# Varying a nanobody against FeoA

The target is the ferrous iron uptake system component FeoA, from Cyclobacteriaceae.

Target sequence: MTADQLKISHSAIIEDLIDSPLKVNLMELGFLPGKKITLQFKAPSNGPLAFLIENTLLALRKQEAALLQVKIIS

Starting nanobody, numbered sequentially along the chain: EVQLVESGGRLVRTGGSLRLSCAASGFIFSITLTGWFRQAPGKEREVVAAIFLGDGYTWHADSVKGRFTISRDNAKNTVYLQMNSLKPEDTAVYYCAAQTREGPLIFKRNYWGQGTQVTVSS

Predicted structure:
Amino acid sequence: MTADQLKISHSAIIEDLIDSPLKVNLMELGFLPGKKITLQFKAPSNGPLAFLIENTLLALRKQEAALLQVKIIS
Amino acid sequence: EVQLVESGGRLVRTGGSLRLSCAASGFIFSITLTGWFRQAPGKEREVVAAIFLGDGYTWHADSVKGRFTISRDNAKNTVYLQMNSLKPEDTAVYYCAAQTREGPLIFKRNYWGQGTQVTVSS
Repeated sequence: MTADQLKISHSAIIEDLIDSPLKVNLMELGFLPGKKITLQFKAPSNGPLAFLIENTLLALRKQEAALLQVKIIS
Repeated sequence: EVQLVESGGRLVRTGGSLRLSCAASGFIFSITLTGWFRQAPGKEREVVAAIFLGDGYTWHADSVKGRFTISRDNAKNTVYLQMNSLKPEDTAVYYCAAQTREGPLIFKRNYWGQGTQVTVSS
């Protein structure tokens, strides 16, 4: 599944990044295979999603979060 | 480049109130998300509140909901954290952090302030 499908307060491990012009930018922000992310909250009406990763908060648009292939934890 | 400066941290008594400020300077029009974090001695840093600067949508952690309120003043490029009903467990260094965006192919960056100490005494 992809990170845009994660439910609020649920966590996942990044397995891979889908090939795209944003791949390097996402990796530089810390979205790397093996990293845990948690969806802390999202803005309404398909607004951006705020992820906690390594004790920092990073927002992604829905289409950007869809570039992260993830495996849900528990 | 974005610079963030926190201010307003001080010693207050239990039950007191305090307002923290996070003033942004530099390339501020690219800021999309600002958050308040805190780190108590011996604990990991935790996010306590955040605001999306586009639509103004706010979020607060359960531990502070009803007591802390994040807000902004776009004219001053400043984000605030109003802290009411303070408890000794709110004692921490408080940091603000901002995420920027410069188009779909230009780097998003995450910037941190240097922190401001809040101490809540019995």

Every structure and binding effect described here is a computational prediction, and none was measured in an experiment.

1. The first design makes two mutations in the binder's CDR3 loop, R101K and N110T. R101 forms a salt bridge with target E64 and rests against the like-charged target R61, while N110 hydrogen-bonds to target T56. By the model, the result is less likely to bind than the start, which remains the baseline. K101 stays near R61 without the salt bridge, and T110 only grazes the target. Either loss could outweigh a new hydrogen bond from binder K108 to the backbone of target A59.

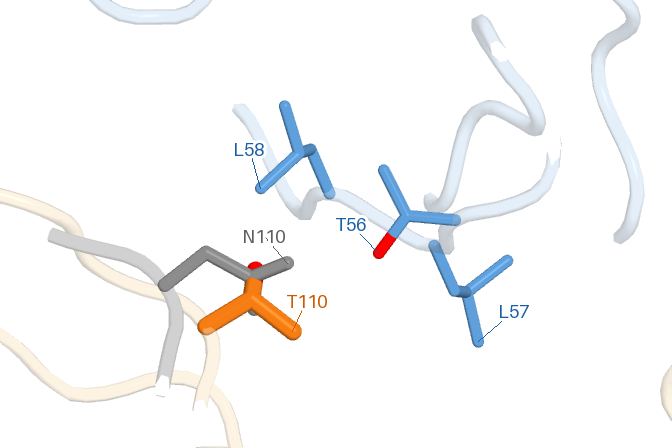
N110T beside target T56, L57 and L58, with the old side chain in gray, the new one in orange and target residues in blue. Each close-up shows one of several predicted models, with close polar atoms joined by dashes; the text follows the consensus of the predictions, so the two can differ.

2. A50Y puts a large ring in CDR2, where the binder's alanine sits against target F41. The model finds this design far less likely to bind and cannot place it on the target with confidence. There may be too little room for tyrosine, but no reliable contacts are available to confirm that.

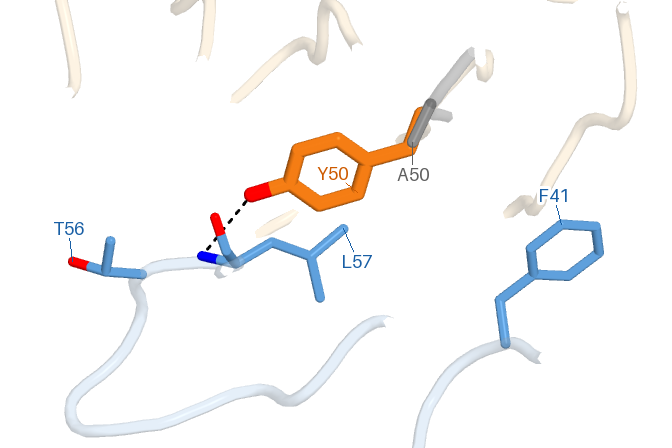
A50Y with target F41, T56 and L57.

3. Y57T in CDR2 comes together with F107W in CDR3. Y57 lies against target F41, A43 and P44, whereas F107 only brushes target N25. This design is far more likely to bind, by the model, and becomes the baseline. T57 keeps F41 and A43, and W107 reaches target L29, L60 and E64. Binder L33 also gains target F41, and binder F52 gains target K42 and L49. The larger indole may fill unused space while threonine lets CDR2 settle, though the two effects cannot be separated.

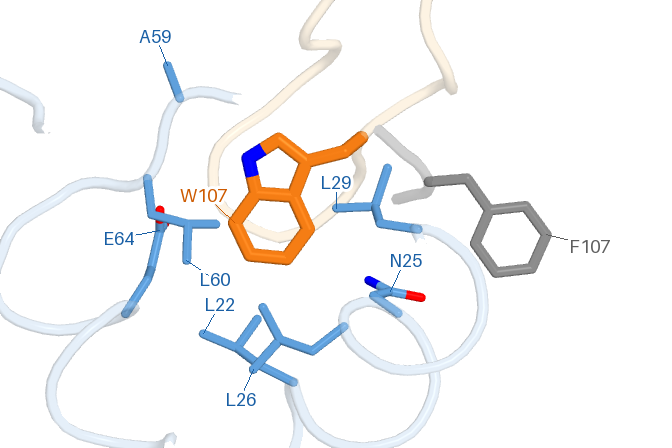
F107W among target N25, L29, L60 and E64.

4. Q99F replaces a CDR3 glutamine that touches L58 and A59 on a target strand and hydrogen-bonds to the A59 backbone. Binding is predicted to be far less likely. F99 retains only L58, and binder F52 loses A59, although binder V47 picks up target L57. A phenyl ring cannot replace the amide's hydrogen bond, which is a plausible cause.

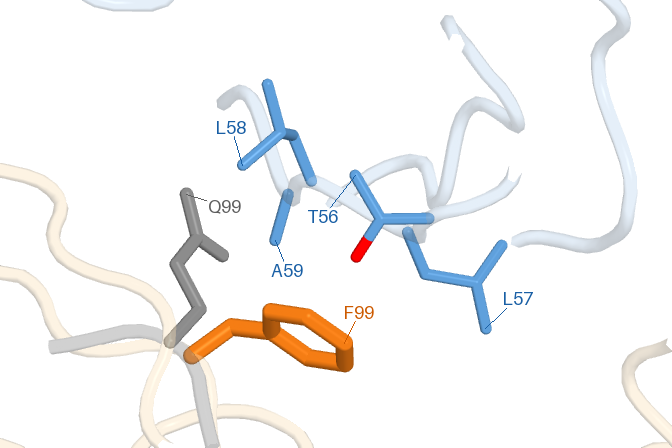
Q99F beside target T56, L57, L58 and A59.

5. In CDR2, D55E lengthens an aspartate that skims target A43 and P44, and T57Y restores tyrosine where threonine touches target F41 and A43. The model rates the pair less likely to bind than the baseline. E55 hardly meets the target, while Y57 adds target K42 and P44. Elsewhere, binder L33 loses F41, binder F52 loses target A59, and binder N110 loses its hydrogen bond to target T56. The bulkier ring may gain local contact at the expense of the overall fit, but E55 could contribute too.

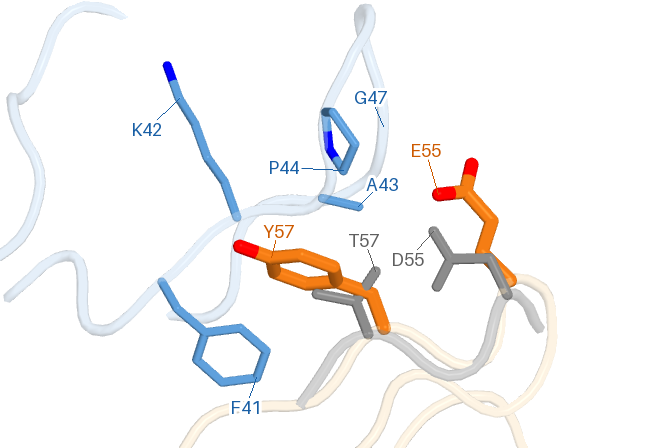
T57Y and D55E near target F41, K42, A43 and P44.

6. F52Y and D55V both fall in CDR2. F52 is broadly engaged, touching target F41, K42, A43, P48, L49, A50 and A59, while D55 sits at the fringe near target A43 and P44. The design comes out far less likely to bind in the model. Y52 hydrogen-bonds to the target backbone at P48 and A50 but packs less widely, and binder T57 loses F41 and A43. V55 stays peripheral, so the likelier explanation is that accommodating the hydroxyl shifts the loop.

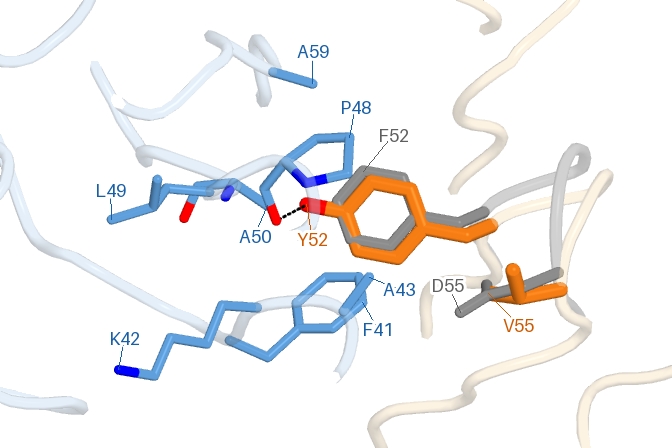
F52Y and D55V with target F41, A43, P48 and A50.

7. L33F enlarges a CDR1 leucine that touches target F41, L57 and A59. With it, N110S shortens the CDR3 asparagine that hydrogen-bonds to target T56 and the L57 backbone. By the model, this combination is far less likely to bind. F33 keeps the leucine's partners and adds target A50, but S110 makes neither hydrogen bond, and binder W107 loses target E64. The missing bonds, crowding from the ring, or both could be responsible.

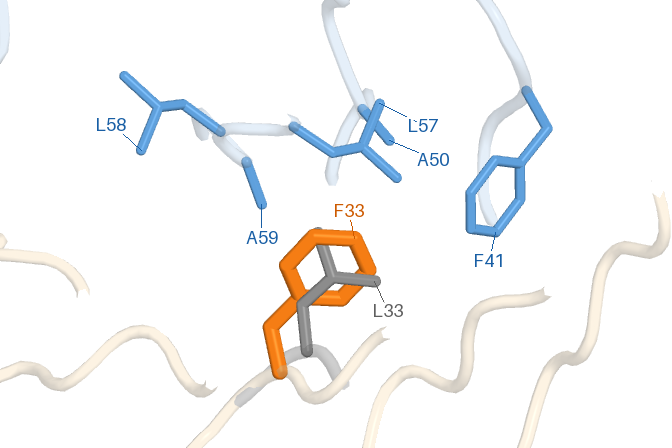
L33F among target F41, A50, L57 and A59.

8. N110F changes the same asparagine alone, putting a ring in place of the amide that bonds to target T56 and L57. The predicted chance of binding falls. F110 leans on L57 without hydrogen bonding, and binder L33 loses target F41. Hydrophobic contact seems a poor substitute for the amide's bonds, which threonine and serine also fail to reproduce.

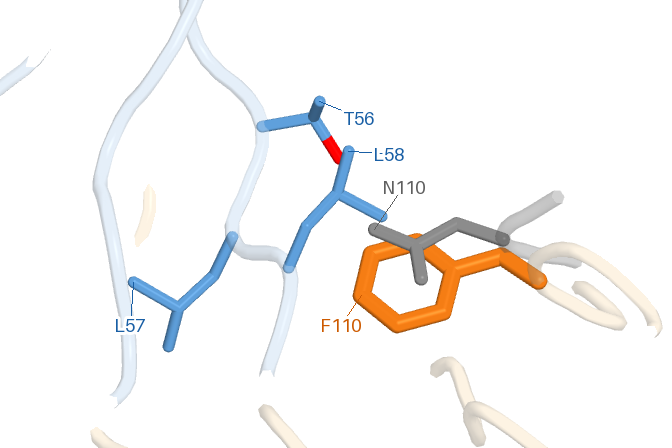
N110F beside target T56, L57 and L58.

9. F52I and T58V alter CDR2 at the ring nestled among target F41, P48 and their neighbours, and at a threonine that just grazes F41. The model makes this design far less likely to bind. I52 holds only F41, V58 has no lasting contact, and binder L33 loses target F41 and A59. A short, branched side chain probably cannot cover the same surface as the ring, though T58V is not tested separately.

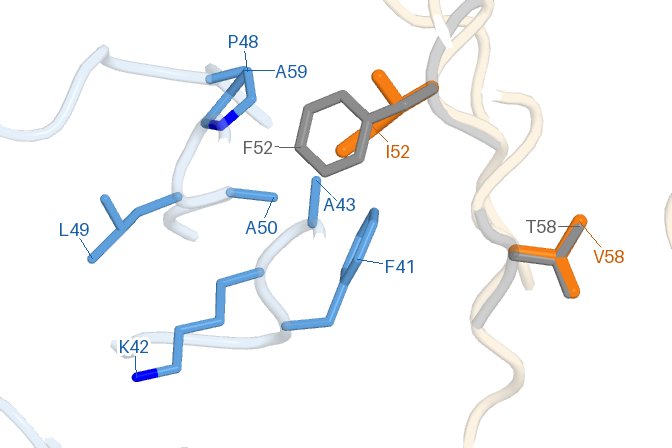
F52I and T58V with target F41, A43, P48 and A59.

10. F52V and W59T swap two CDR2 aromatics for small residues. F52 covers the patch around target F41 and P48, and W59 lies against target Q40 and F41. Binding becomes far less likely, by the model, and no dependable arrangement of the complex emerges. Removing both rings plausibly strips away the packing around F41, but there are no trustworthy new contacts to inspect.

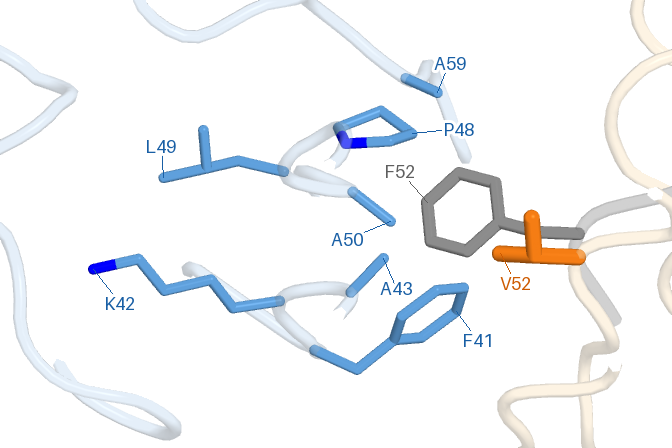
F52V with target F41, K42, A43 and P48.

11. The next design carries Q99Y and L105I in CDR3. Q99 hydrogen-bonds to the backbone of target A59, and L105 touches target L22 while its own backbone bonds to target N25. Compared with the baseline, it is predicted to be far less likely to bind. Y99 bonds to target T56 and the L57 backbone instead, and I105 keeps L22 without the N25 bond. Binder L33 and F52 both lose A59, and binder N110 loses its T56 bond. Tyrosine may be making its new bonds by displacing its neighbours.

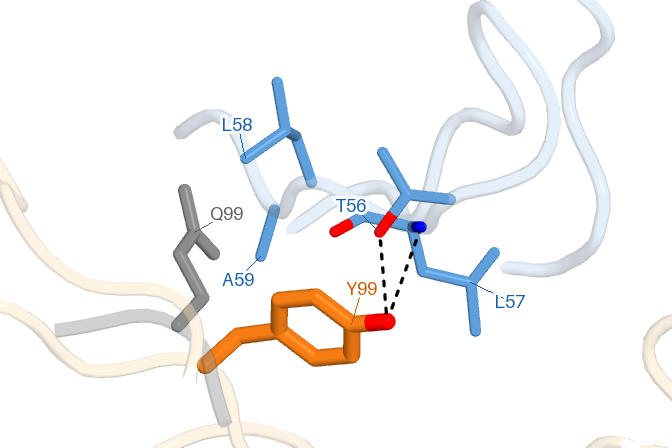
Q99Y beside target T56, L57, L58 and A59.

12. F52M exchanges the CDR2 ring on the target's F41 and P48 patch for a flexible chain, while T57H replaces the threonine touching target F41 and A43. The model judges the result far less likely to bind. M52 retains only target F41, P48 and A59. H57 adds target P44, but binder L33 loses F41 and A59. Hydrophobicity without the flat ring may be insufficient at position 52, although histidine could share the blame.

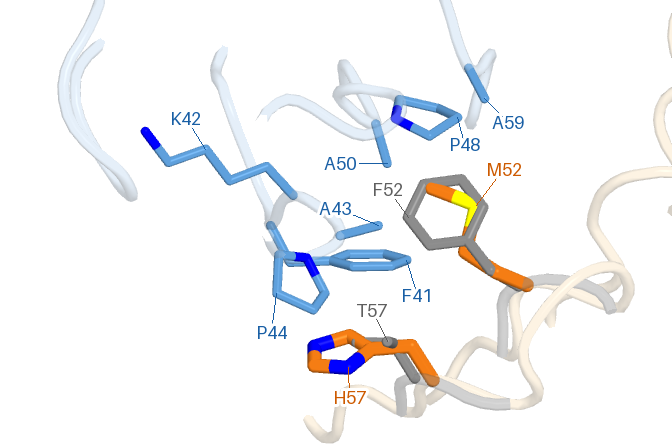
F52M and T57H near target F41, A43, P44, P48 and A59.

13. Q99W and L105V again change the CDR3 residues that hydrogen-bond to target A59 and N25, respectively. This design is far less likely to bind, according to the model. W99 touches target L58 and A59 without the bond, and V105 scarcely reaches N25. Binder I106 takes over the N25 bond and meets target L26 and E64, while binder W107 loses target L29 and E64. The pattern suggests that the loop rearranges into a poorer fit.

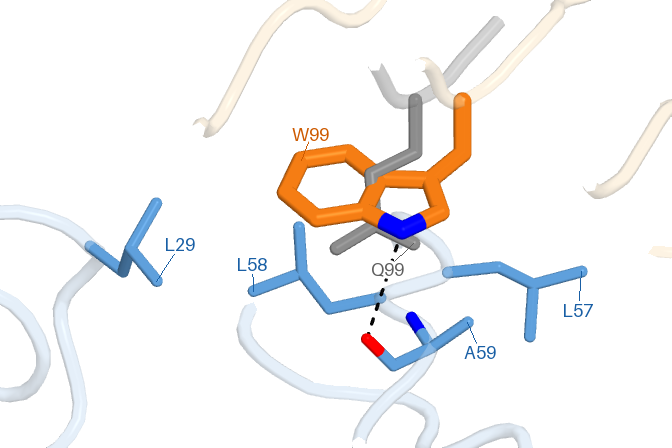
Q99W with target L29, L57, L58 and A59.

14. R101Y removes the CDR3 arginine that pairs with target E64 and lies against the positive target R61. The model scores it as less likely to bind. Y101 still touches R61 and hydrogen-bonds to E64, and binder K108 gains target L29. However, binder W107 loses L29 and E64, and binder L105 loses target L22. As with lysine earlier, the salt bridge is gone, and it seems worth more than relief from the nearby like charge.

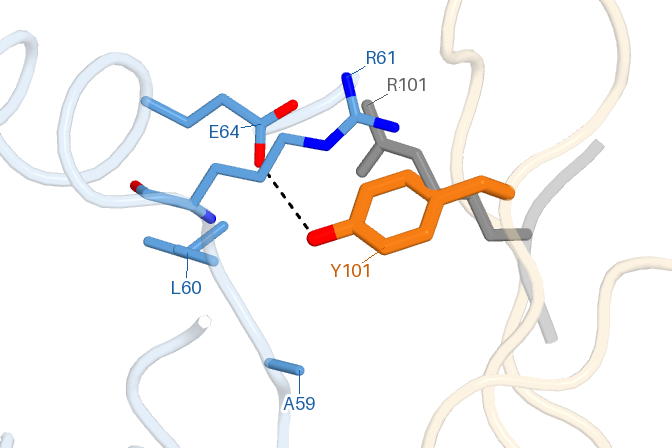
R101Y beside target R61 and E64.

15. F52R places a charge in CDR2 where the ring meets target F41 and P48, and Q99M removes the CDR3 amide that bonds to target A59. Together they make binding far less likely in the model, which yields no convincing pose. Burying arginine in a largely nonpolar patch and giving up a backbone hydrogen bond could both be costly, but that is an inference from chemistry alone.

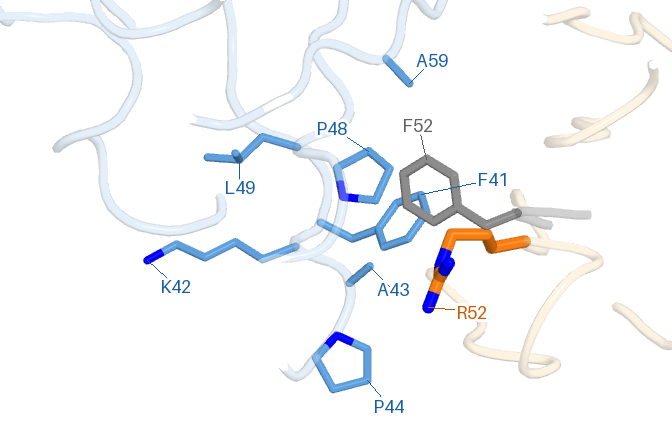
F52R with target F41, A43, P48 and A59.

16. K108I replaces a CDR3 lysine that makes only glancing contact with target L29. By the model, the design is more likely to bind, and it becomes the baseline, keeping T57 and W107. I108 packs against L29, and its backbone hydrogen-bonds to target N25. Binder W107 gains target V24 and binder N110 gains target L58, while binder L33, F52 and L105 each shed some contact. A nonpolar side chain probably suits the leucine on this target helix better than a charged one.

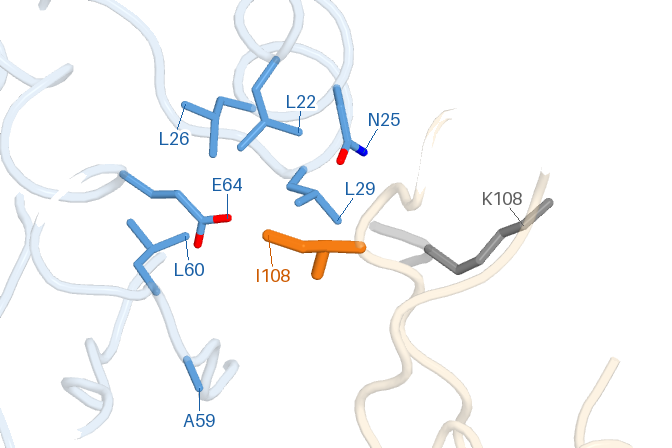
K108I near target N25, L26 and L29, with the old binder laid onto the new pose.

17. D55E extends the CDR2 aspartate at the edge of target A43 and P44, and I108K returns lysine to the CDR3 position that engages target N25 and L29. The model considers this less likely to bind than the new baseline. E55 now rests on A43, and binder L33, F52 and W59 gain contacts. But K108 loses the N25 bond and hardly reaches L29, and binder W107 loses target V24 and N25. This largely mirrors the previous design, pointing to the lysine as the likely cause.

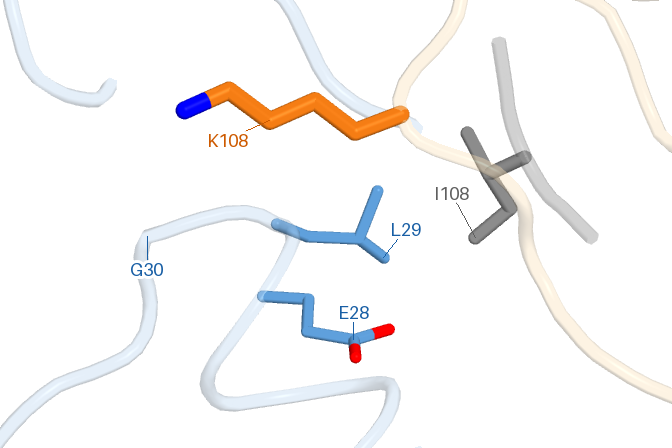
I108K near target E28, L29 and G30, with the old binder laid onto the new pose.

18. T58F enlarges the CDR2 threonine that brushes target F41, and Q99N shortens the CDR3 glutamine that touches target A59 and bonds to its backbone. Binding is more likely, by the model, and both mutations are kept. N99 hydrogen-bonds to the backbone of both target L57 and A59 and packs against target L58, while binder F58 still only brushes F41. Binder L33 regains F41, binder V47 meets target L52, and binder F52 trades target A59 for L49. The shorter amide appears to match the strand better, though T58F may also contribute.

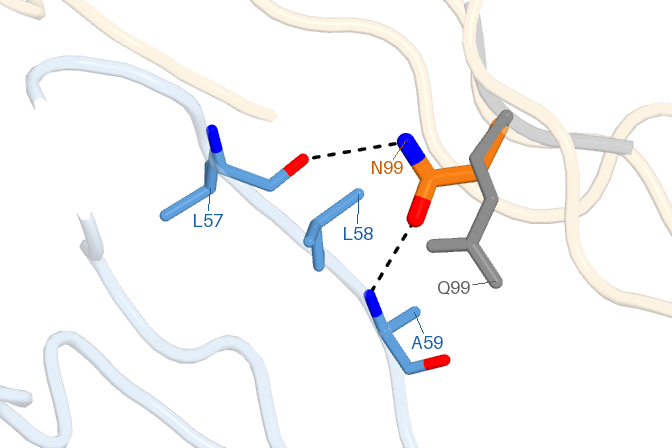
Q99N beside target L57, L58 and A59.

Design 18 is the best of the series, carrying Y57T, T58F, Q99N, F107W and K108I. By the model, it is far more likely to bind than the start, and its interface is predicted with confidence.

Final sequence: EVQLVESGGRLVRTGGSLRLSCAASGFIFSITLTGWFRQAPGKEREVVAAIFLGDGTFWHADSVKGRFTISRDNAKNTVYLQMNSLKPEDTAVYYCAANTREGPLIWIRNYWGQGTQVTVSS

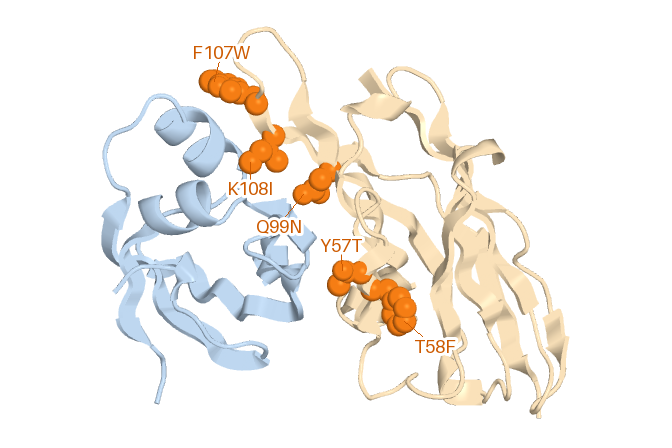
The final complex, with the target in pale blue, the binder in pale orange and the side chains that differ from the start as orange spheres.

The predictions favor a binder that surrounds target F41 with closely fitting, mostly nonpolar side chains: L33, A50, F52, T57 and W59. Phenylalanine looks especially important at binder position 52, since every design replacing it fares far worse, although each also carries a second mutation. Along the target stretch from T56 to A59, the model prefers an amide at binder position 99 that can bond to the A59 backbone, together with asparagine at 110. Binder framework residues F37, E44, R45 and V47 add support around target L52 and N55 to L57.

On the target's helical surface at V24, N25 and L29, the predictions favor hydrophobic binder residues, with tryptophan at 107 and isoleucine at 108. They also favor arginine at binder position 101 to pair with target E64. They argue against tyrosine at binder position 50, aromatic rings at 99 or 110, and lysine at 108, and more generally against mutations whose new contacts come at the cost of the surrounding fit.